Mutations in a nanobody directed at a Chitinophagales SET domain protein

The target is a SET domain-containing protein from Chitinophagales, and the sequence used here may represent a single domain of it. The binder is a nanobody (VHH) of 122 residues. All structures and all gains, losses and neutral effects described below are computed estimates, not measurements.

Target sequence: MELLENQLTVKISTLPNAGKGLFTKKAIIKGDKIVEYTGKITTWKEVEHTEGTNPYIFYVNKNHVIDASKDESSIAKYANDARGLTRITGLVNNTEFVEEGTRVFLIATKDIPKGGEIFVGYGKEYWDTVKFNMKIDKDAAAKKAAGTKKKKKKAKK

Starting nanobody sequence: QVQLVESGGGLVQAGGSLRLSCAASGSISSFFLIGWYRQAPGKQRELVAVIRNNGNTAYADSVEGRSTISSDNAKNTVYLQLSSLKPEDTAVYYCNAKLSPFILSPGGGQYWGQGTQVTVSS

In silico complex, binder last:
């Protein structure tokens, strides 16, 4: 099955503060297989995941993890979620991730007009986790500031 | 393969307390986030509390101030202490362990327990 990579382009997303987005130069038909989520194929044990700093990990199974973080040829990673942290009236997700064996594709769930931005749902659990992780960081920063003042006063020896 | 087993649920009167336990078959320190979710009948599953592998925590607004999540790495167990329980806390509570906060793959890179029922009577 031929993919649509040659008609895709990367430019600033129509979502505010989302950085780059993925766009199509030609209309895409509902059901079209658009592009593969590519990257370095590795294992869960080997991929750097415990620091929580790599946002481009697609987990297929423990022995097949797609790490797109340093793969400059991977463009599927630029598809944003229209229903994530920032939402604009009229912008909706128009693709989904589909696993075929160990390979992952963006497949159109709606027709996408010429020049349209490609959006894919990451899922509510993904965004809830991101929001809670951000809250952990915010709360930890506030606690560290207060705790540092207490520790300096206490003077450990 | 990691297995998560919840316990500590039950029937409790409003204003009461419960401690839920989530026992893991492997080391809990290998997960980035471990959390408690709950699902009431007819509602979507919601995140209640999380603990990061560095001990930092966060809570949903609905339970903040009346819940505490903690871990015991030696026992490979995560606890959720719930107090001042309300009838709206009635739900099946699920333990979830995630290997990273940025995993694309529904159901991948995470583990779920079977759940434990909490019922709060008025």
């Amino acid at each position: 099955m031929e993919l649509l990579e040659n008609q895709l382009t990367v430019k600033i997303s129509t979502l505010p503060n989302a950085g780059k987005g993925l766009f199509t130069k030609k209309a895409i038909i509902k059901g079209d297989k658009i592009v593969e989520y590519t990257g370095k194929i590795t294992t869960w044990k080997e991929v750097e995941h415990t620091e929580g700093t790599n946002p481009y990990i697609f987990y297929v199974n423990k022995n097949h993890v797609i790490d797109a973080s340093k793969d400059e040829s991977s463009i599927a990673k630029y598809a944003n979620d229209a229903r994530g942290l920032t939402r604009i009236t009229g912008l909706v997700n128009n693709t989904e991730f589909v696993e075929e064996g160990t390979r992952v594709f963006l497949i159109a769930t709606k027709d996408i007009p010429k020049g349209g931005e490609i959006f894919v749902g990451y899922g509510k659990e993904y965004w809830d986790t991101v929001k809670f992780n951000m809250k952990i960081d915010k709360d930890a920063a506030a606690k560290k500031a207060a705790g540092t003042k207490k520790k300096k006063k206490k003077a450990k020896k | 393969q990691v297995q998560l087993v919840e316990s500590g649920g039950g029937l409790v009167q409003a204003g009461g307390s419960l401690r839920l336990s989530c026992a893991a078959s492997g080391s809990i320190s290998s997960f980035f986030l471990i959390g408690w979710y709950r699902q009431a009948p007819g509602k979507q599953r919601e995140l209640v509390a999380v603990i990061r592998n560095n001990g930092n925590t966060a809570y949903a607004d609905s339970v903040e101030g009346r819940s505490t999540i903690s871990s015991d790495n030696a026992k490979n167990t995560v606890y959720l202490q719930l107090s001042s329980l309300k009838p709206e806390d009635t739900a099946v509570y699920y333990c979830n362990a995630k290997l990273s906060p940025f995993i694309l793959s529904p159901g991948g890179g995470q583990y779920w327990g079977q759940g434990t029922q909490v019922t709060v009577s008025s």

Residues are numbered sequentially along each chain, without an antibody numbering scheme. The site on the target has two main parts. One is a helical stretch from Lys124 to Asp139, which in the starting design faces the nanobody's CDR2, some of its framework and parts of its other loops. The other is a largely aromatic surface formed by the strands Ile57 to Tyr59 and Phe97 to Glu99, together with Tyr37, Trp44, Tyr122 and the loop from Gly52 to Pro55. CDR3 lies across this surface, where the binder's Leu104 forms backbone hydrogen bonds with the target's Ile57 and Tyr59. Each trial mutates the best design so far and is compared with it.

Trial 1 makes the mutation A58I in CDR2, and the predicted hold on the target is much looser. The binder's Ala58 lies against Lys135 and Ile136 of the target helix, whereas the variant cannot be placed on the target with confidence. A branched side chain may be too bulky for a spot where a methyl group already reaches the helix.

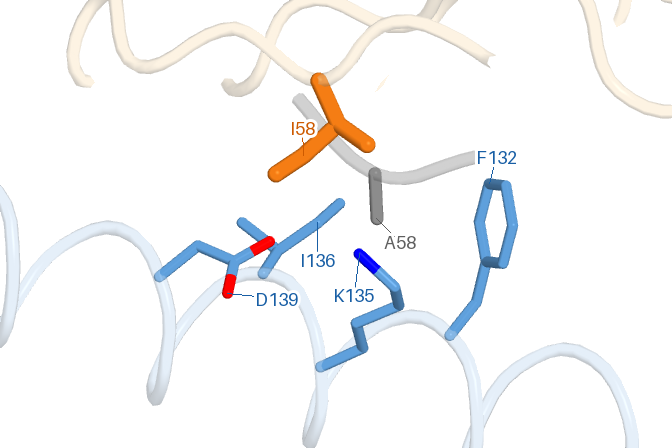
A58I beside target Phe132, Lys135 and Ile136, with the old side chain in gray, the new one in orange and target residues in blue. Here and below, any dashes link polar atoms that lie close in one sampled model; the text counts only contacts that most of the models share.

In trial 2, predicted affinity for the CDR3 variant L99Q stays about the same. Leucine rests on the target's Trp44. Glutamine keeps that contact and adds a hydrogen bond to it, while the binder's Ser100 reaches target His49. The new bond may only repay the cost of taking a polar group out of water. Leu99 is retained.

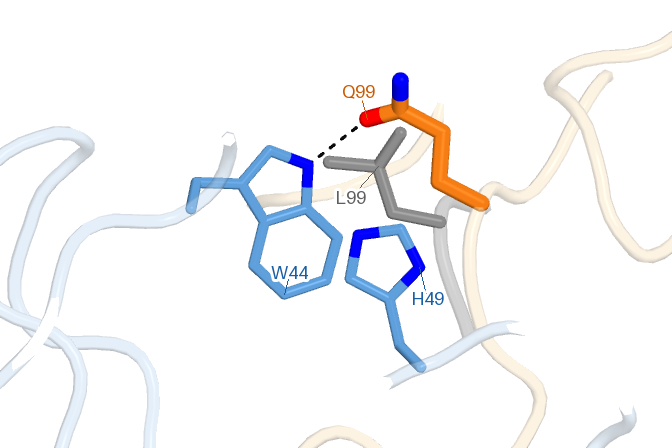
L99Q with target Trp44 and His49.

For I103R in CDR3, trial 3, the model expects binding to fall sharply. The binder's Ile103 packs against the target's Trp44 and Tyr59, and with arginine no reliable complex is obtained. These rings probably suit a compact hydrocarbon better than a long, charged side chain.

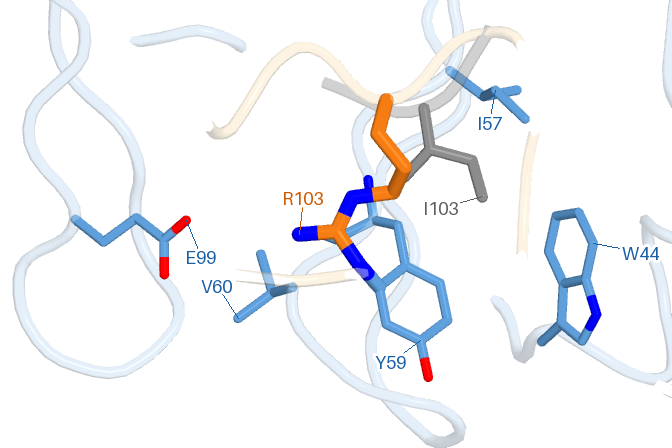
I103R with target Trp44, Ile57, Tyr59 and Glu99.

Trial 4 introduces N56V in CDR2, and the modelled grip is far weaker. The binder's Asn56 only grazes target Ile136 and Ala140, yet the valine variant has no dependable binding mode. Such light contacts do not explain the loss. Asparagine can adopt backbone angles that valine resists, so the shape of the loop may be involved.

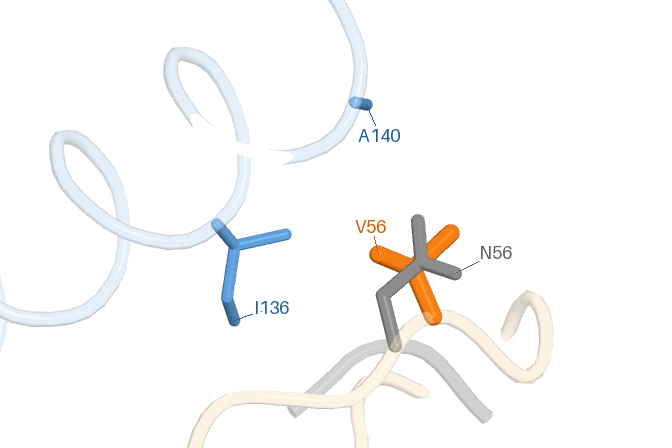
N56V with target Ile136 and Ala140.

In trial 5, predicted affinity for the CDR3 variant K98R goes up greatly. Lysine rests against the target's Thr129. Arginine keeps that contact, forms a hydrogen bond to Thr129 and also lies against Glu125. In the framework, the binder's Tyr37 now packs against and hydrogen-bonds to target Asp128, and its Arg45 gains a backbone hydrogen bond to target Lys124. Some contacts are lost: binder Val50 with target Ile136, binder Arg52 with the backbone of target Asn133, and binder Leu104 with target Phe97. The charge is unchanged, so the gain probably comes from the reach and hydrogen bonding of the guanidinium group, which may seat the nanobody better on the start of the helix. K98R is carried forward.

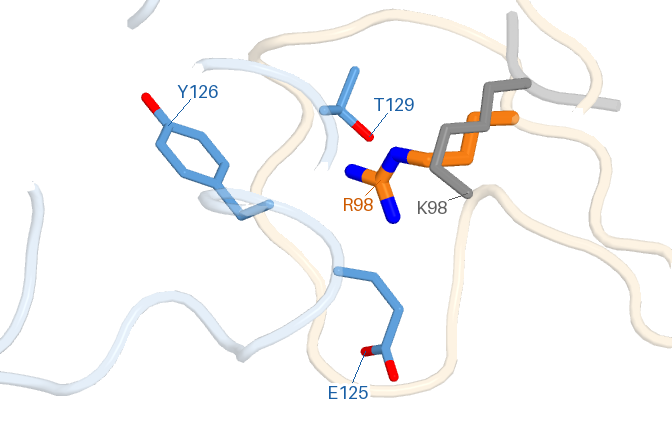
K98R with target Glu125, Tyr126 and Thr129.

For S100K in CDR3, trial 6, binding is expected to drop steeply. The binder's small Ser100 sits against target Trp44, and the lysine variant yields no trustworthy complex. There may be too little room beside the indole ring for a long, charged side chain.

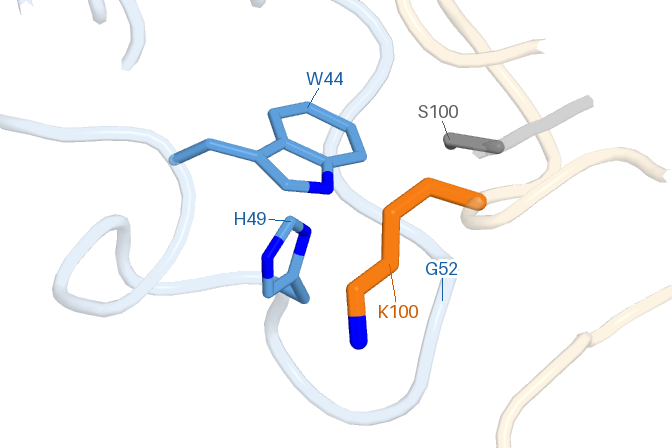
S100K with target Trp44, His49 and Gly52.

Trial 7 makes P101S in CDR3, and the predicted hold is neither appreciably tighter nor looser. Proline touches the target's Gly52, whereas serine forms a hydrogen bond to target Asn133. The binder's Phe32 meanwhile loses its contact with Asn133. The gain and losses appear to cancel, and Pro101 stays.

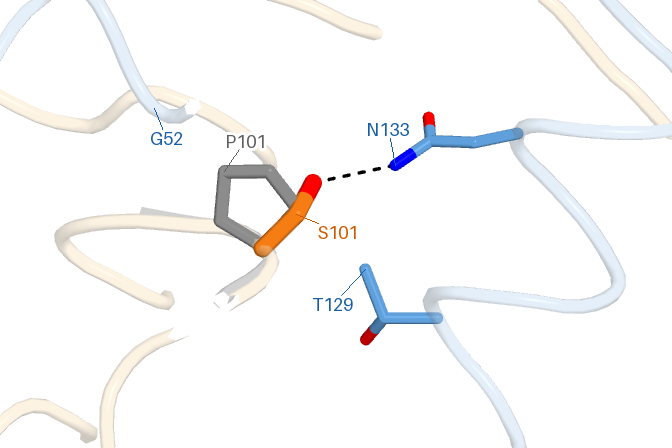
P101S with target Gly52, Thr129 and Asn133.

In trial 8, predicted affinity for the variant combining A58F, R98S and S100N goes far down. Beforehand, the binder's Ala58 meets target Lys135 and Ile136, its Arg98 engages Glu125 and Thr129, and its Ser100 meets Trp44. Afterwards, the position of the nanobody is uncertain. Serine cannot match the reach of arginine, and the other mutations enlarge small contact residues, but their separate effects cannot be told apart.

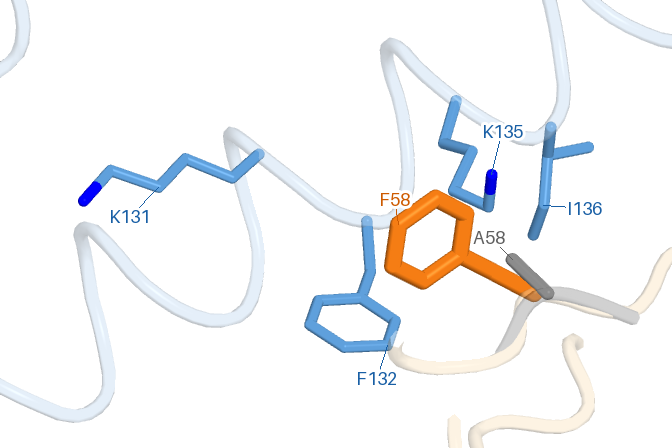
A58F in the trial 8 variant, laid onto the earlier design's pose, with target Lys131, Phe132, Lys135 and Ile136.

For A58F, S105V and G109L together, trial 9, the model expects a large fall in binding. No convincing complex emerges. Besides placing a ring at position 58, the variant removes the hydroxyl of the binder's Ser105, a residue that lies against target Phe58 and Tyr59 and hydrogen-bonds to the Tyr59 backbone. It also adds bulk at the binder's Gly109, which only brushes that tyrosine. Any of these could contribute.

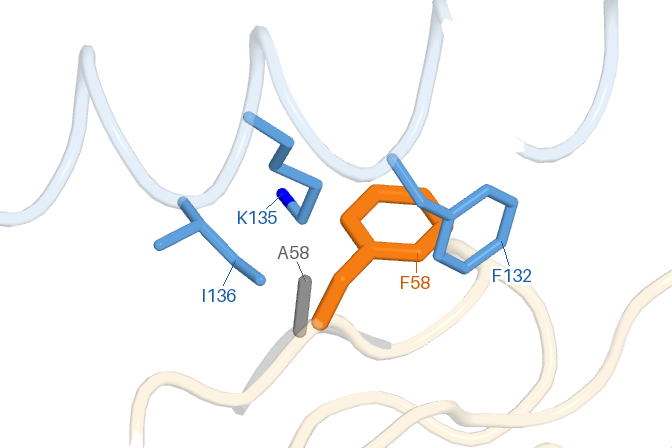
A58F in the trial 9 variant, laid onto the earlier design's pose, with target Phe132, Lys135 and Ile136.

Trial 10 combines F32Y in CDR1, Y59F in CDR2 and P106L in CDR3, and the modelled hold is tighter. The binder's Phe32 touches target Gly52 and Asn133, while Tyr32 gives up Gly52 and adds a hydrogen bond to Asn133. The binder's Tyr59 hardly reaches target Phe132 and Lys135, while Phe59 makes a backbone hydrogen bond to Lys135. The binder's Pro106 skims target Phe58, Phe97 and Tyr122, while Leu106 packs along the strand from Phe97 to Glu99. Elsewhere, binder Leu104 regains target Phe97, and binder Ser105 loses both its contact with target Phe58 and its bond to the Tyr59 backbone. Fuller hydrophobic coverage of the strand and the new hydrogen bonds are plausible contributors, but no mutation can be credited alone. All three are carried forward.

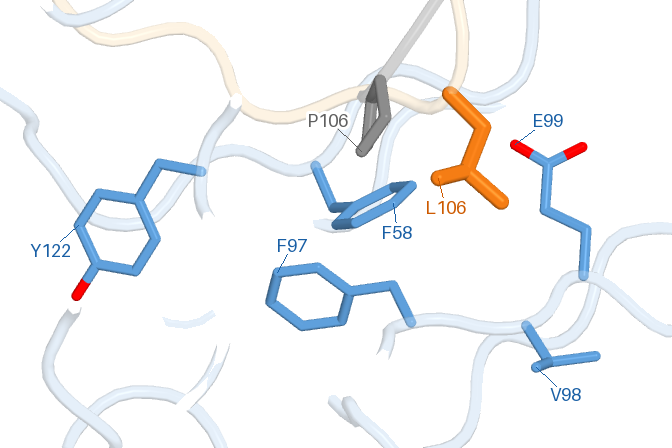
P106L with target Phe58, Phe97, Val98, Glu99 and Tyr122.

In trial 11, predicted affinity for the CDR2 variant R52Y goes down substantially. Arginine lies against the target's Ile136 and forms a salt bridge with Asp137. Tyrosine keeps the Ile136 contact and hydrogen-bonds to target Asn133 and to the backbone of Phe132 and Asn133. The binder's Ala58 and Phe102 also gain contacts with target Phe132 and Thr53, respectively. The salt bridge is gone, however, which suggests that the charge pair is worth more here than the added neutral contacts.

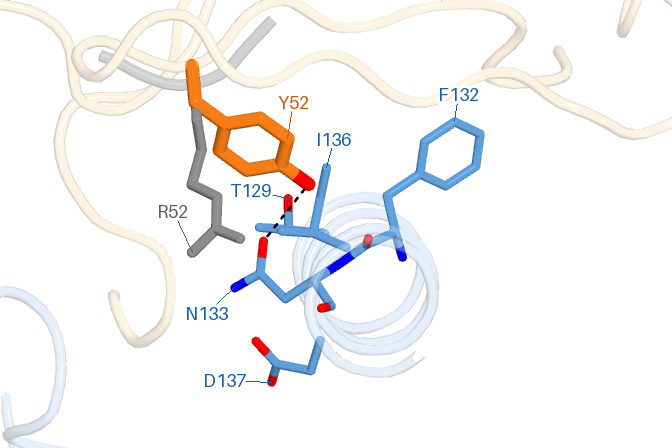
R52Y with target Phe132, Asn133, Ile136 and Asp137.

For G108F in CDR3, trial 12, the model expects binding to fall markedly. Glycine makes only a glancing contact with the target's Tyr59. Phenylalanine packs against it, and the binder's Phe102 picks up target Asn54. These gains do not account for the result. The loop may need the backbone freedom of glycine at this point.

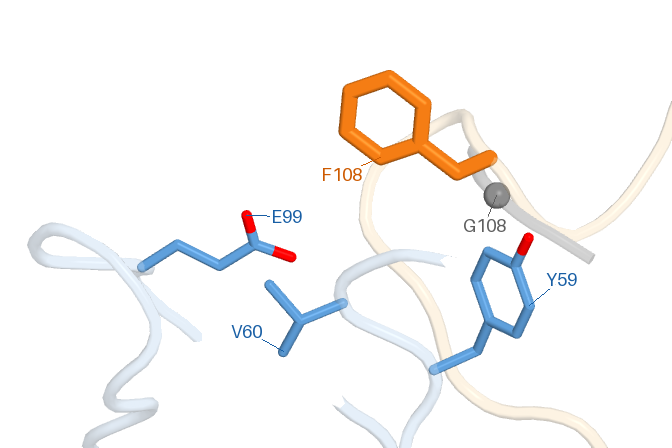
G108F with target Tyr59, Val60 and Glu99.

Trial 13 makes F102L in CDR3, and the predicted hold is tighter. Phenylalanine contacts the target's Gly52, Pro55, Tyr126 and Val130. Leucine keeps Pro55 and Tyr126 and exchanges the others for Thr53 and Asn54. The smaller, more flexible side chain seems to fit better between the target's loop and helix while remaining hydrophobic. F102L is carried forward.

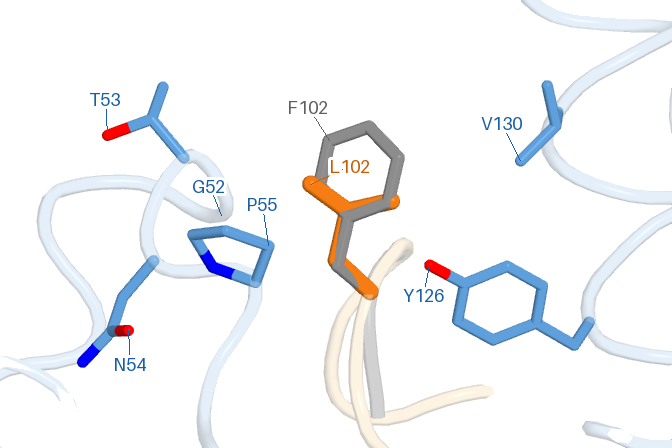
F102L with target Gly52 to Pro55, Tyr126 and Val130.

In trial 14, predicted affinity for S105V, now made alone, goes down. Serine packs against the target's Tyr59, whereas valine only brushes Phe58 and Tyr59, although the binder's Leu106 gains a contact with target Phe58. The branched side chain may keep this part of CDR3 from lying close to the strand. Ser105 is kept.

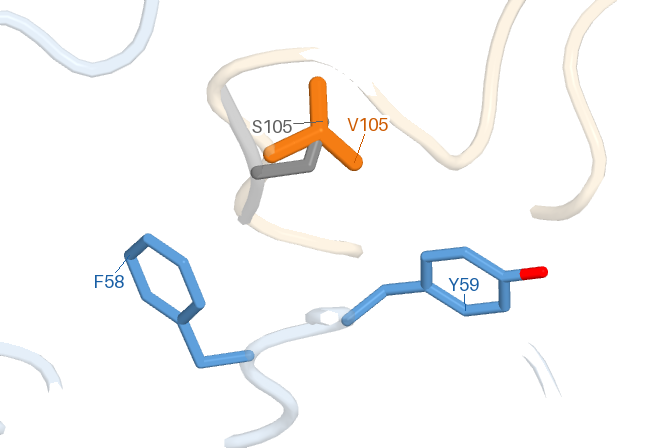
S105V with target Phe58 and Tyr59.

For G108F in trial 15, this time on the design carrying Leu102, binding is again expected to fall sharply. The ring once more replaces a faint contact with packing on the target's Tyr59, while binder Ser100 reaches target His49 and binder Leu102 reaches target Gly52. The same result in both backgrounds is consistent with a cost in loop conformation that added contacts cannot offset.

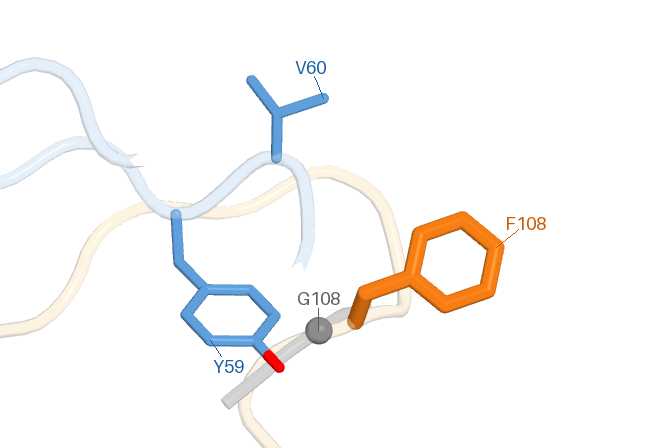
G108F with target Tyr59 and Val60.

Trial 16 combines Y32R, A58F and S105R, and the predicted hold is much looser. The mutations replace the binder's Tyr32, hydrogen-bonded to target Asn133, its Ala58, against Ile136, and its Ser105, against Tyr59. The resulting nanobody cannot be positioned reliably. The cause is not isolated, although every variant with a larger residue at position 58 behaves this way, including A58I alone.

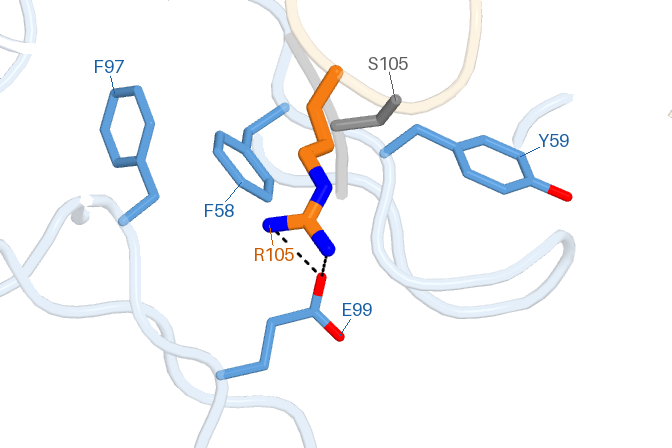
S105R with target Phe58, Tyr59, Phe97 and Glu99.

The best design overall is that of trial 13, which carries F32Y, Y59F, K98R, F102L and P106L. It is predicted to bind far better than the starting nanobody, and its interface is modelled with confidence.

Final nanobody sequence: QVQLVESGGGLVQAGGSLRLSCAASGSISSFYLIGWYRQAPGKQRELVAVIRNNGNTAFADSVEGRSTISSDNAKNTVYLQLSSLKPEDTAVYYCNARLSPLILSLGGGQYWGQGTQVTVSS

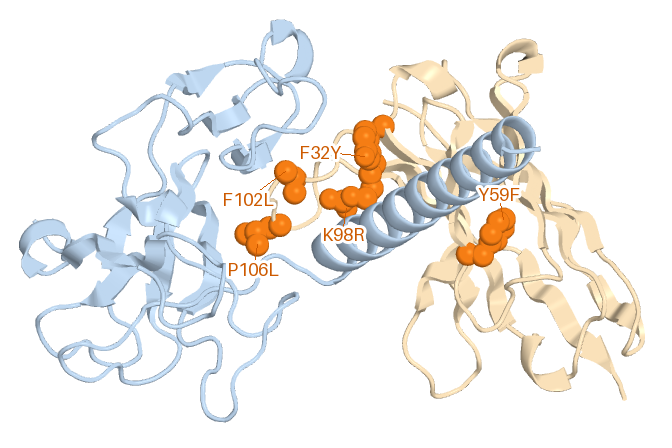
The whole final complex, with the target in pale blue, the binder in pale orange and side chains that differ from the start as orange spheres.

Against the target's aromatic surface, the predictions favor a CDR3 with aliphatic side chains. The binder's Leu102 fits between the target's Pro55 loop and Tyr126, and its Ile103 lies on Trp44 and Tyr59. Its Leu104, unchanged in every trial, packs among target Tyr37, Phe58, Phe97, Tyr122 and Tyr126 while pairing with the backbone of Ile57 and Tyr59. Its Leu106 covers the strand from Phe97 to Glu99.

Along the helix, the predictions favor arginine at binder position 98, hydrogen-bonded to target Thr129, and at position 52, paired with Asp137. In the final model these are supported by binder Tyr32 on target Asn133, binder Tyr37 on target Asp128, binder Leu47 and Val50 on target Phe132, and a salt bridge from binder Asp61 to target Lys135. Glutamine at binder position 99 and serine at 101 are each tolerated without predicted benefit.

The predictions favor keeping the binder's Ala58, Ser100, Ser105 and Gly108 small, and retaining Asn56. They argue against long, positively charged side chains at positions 100 and 103 beside the target's Trp44, and against giving up the Asp137 salt bridge or a loop glycine merely to gain more contacts.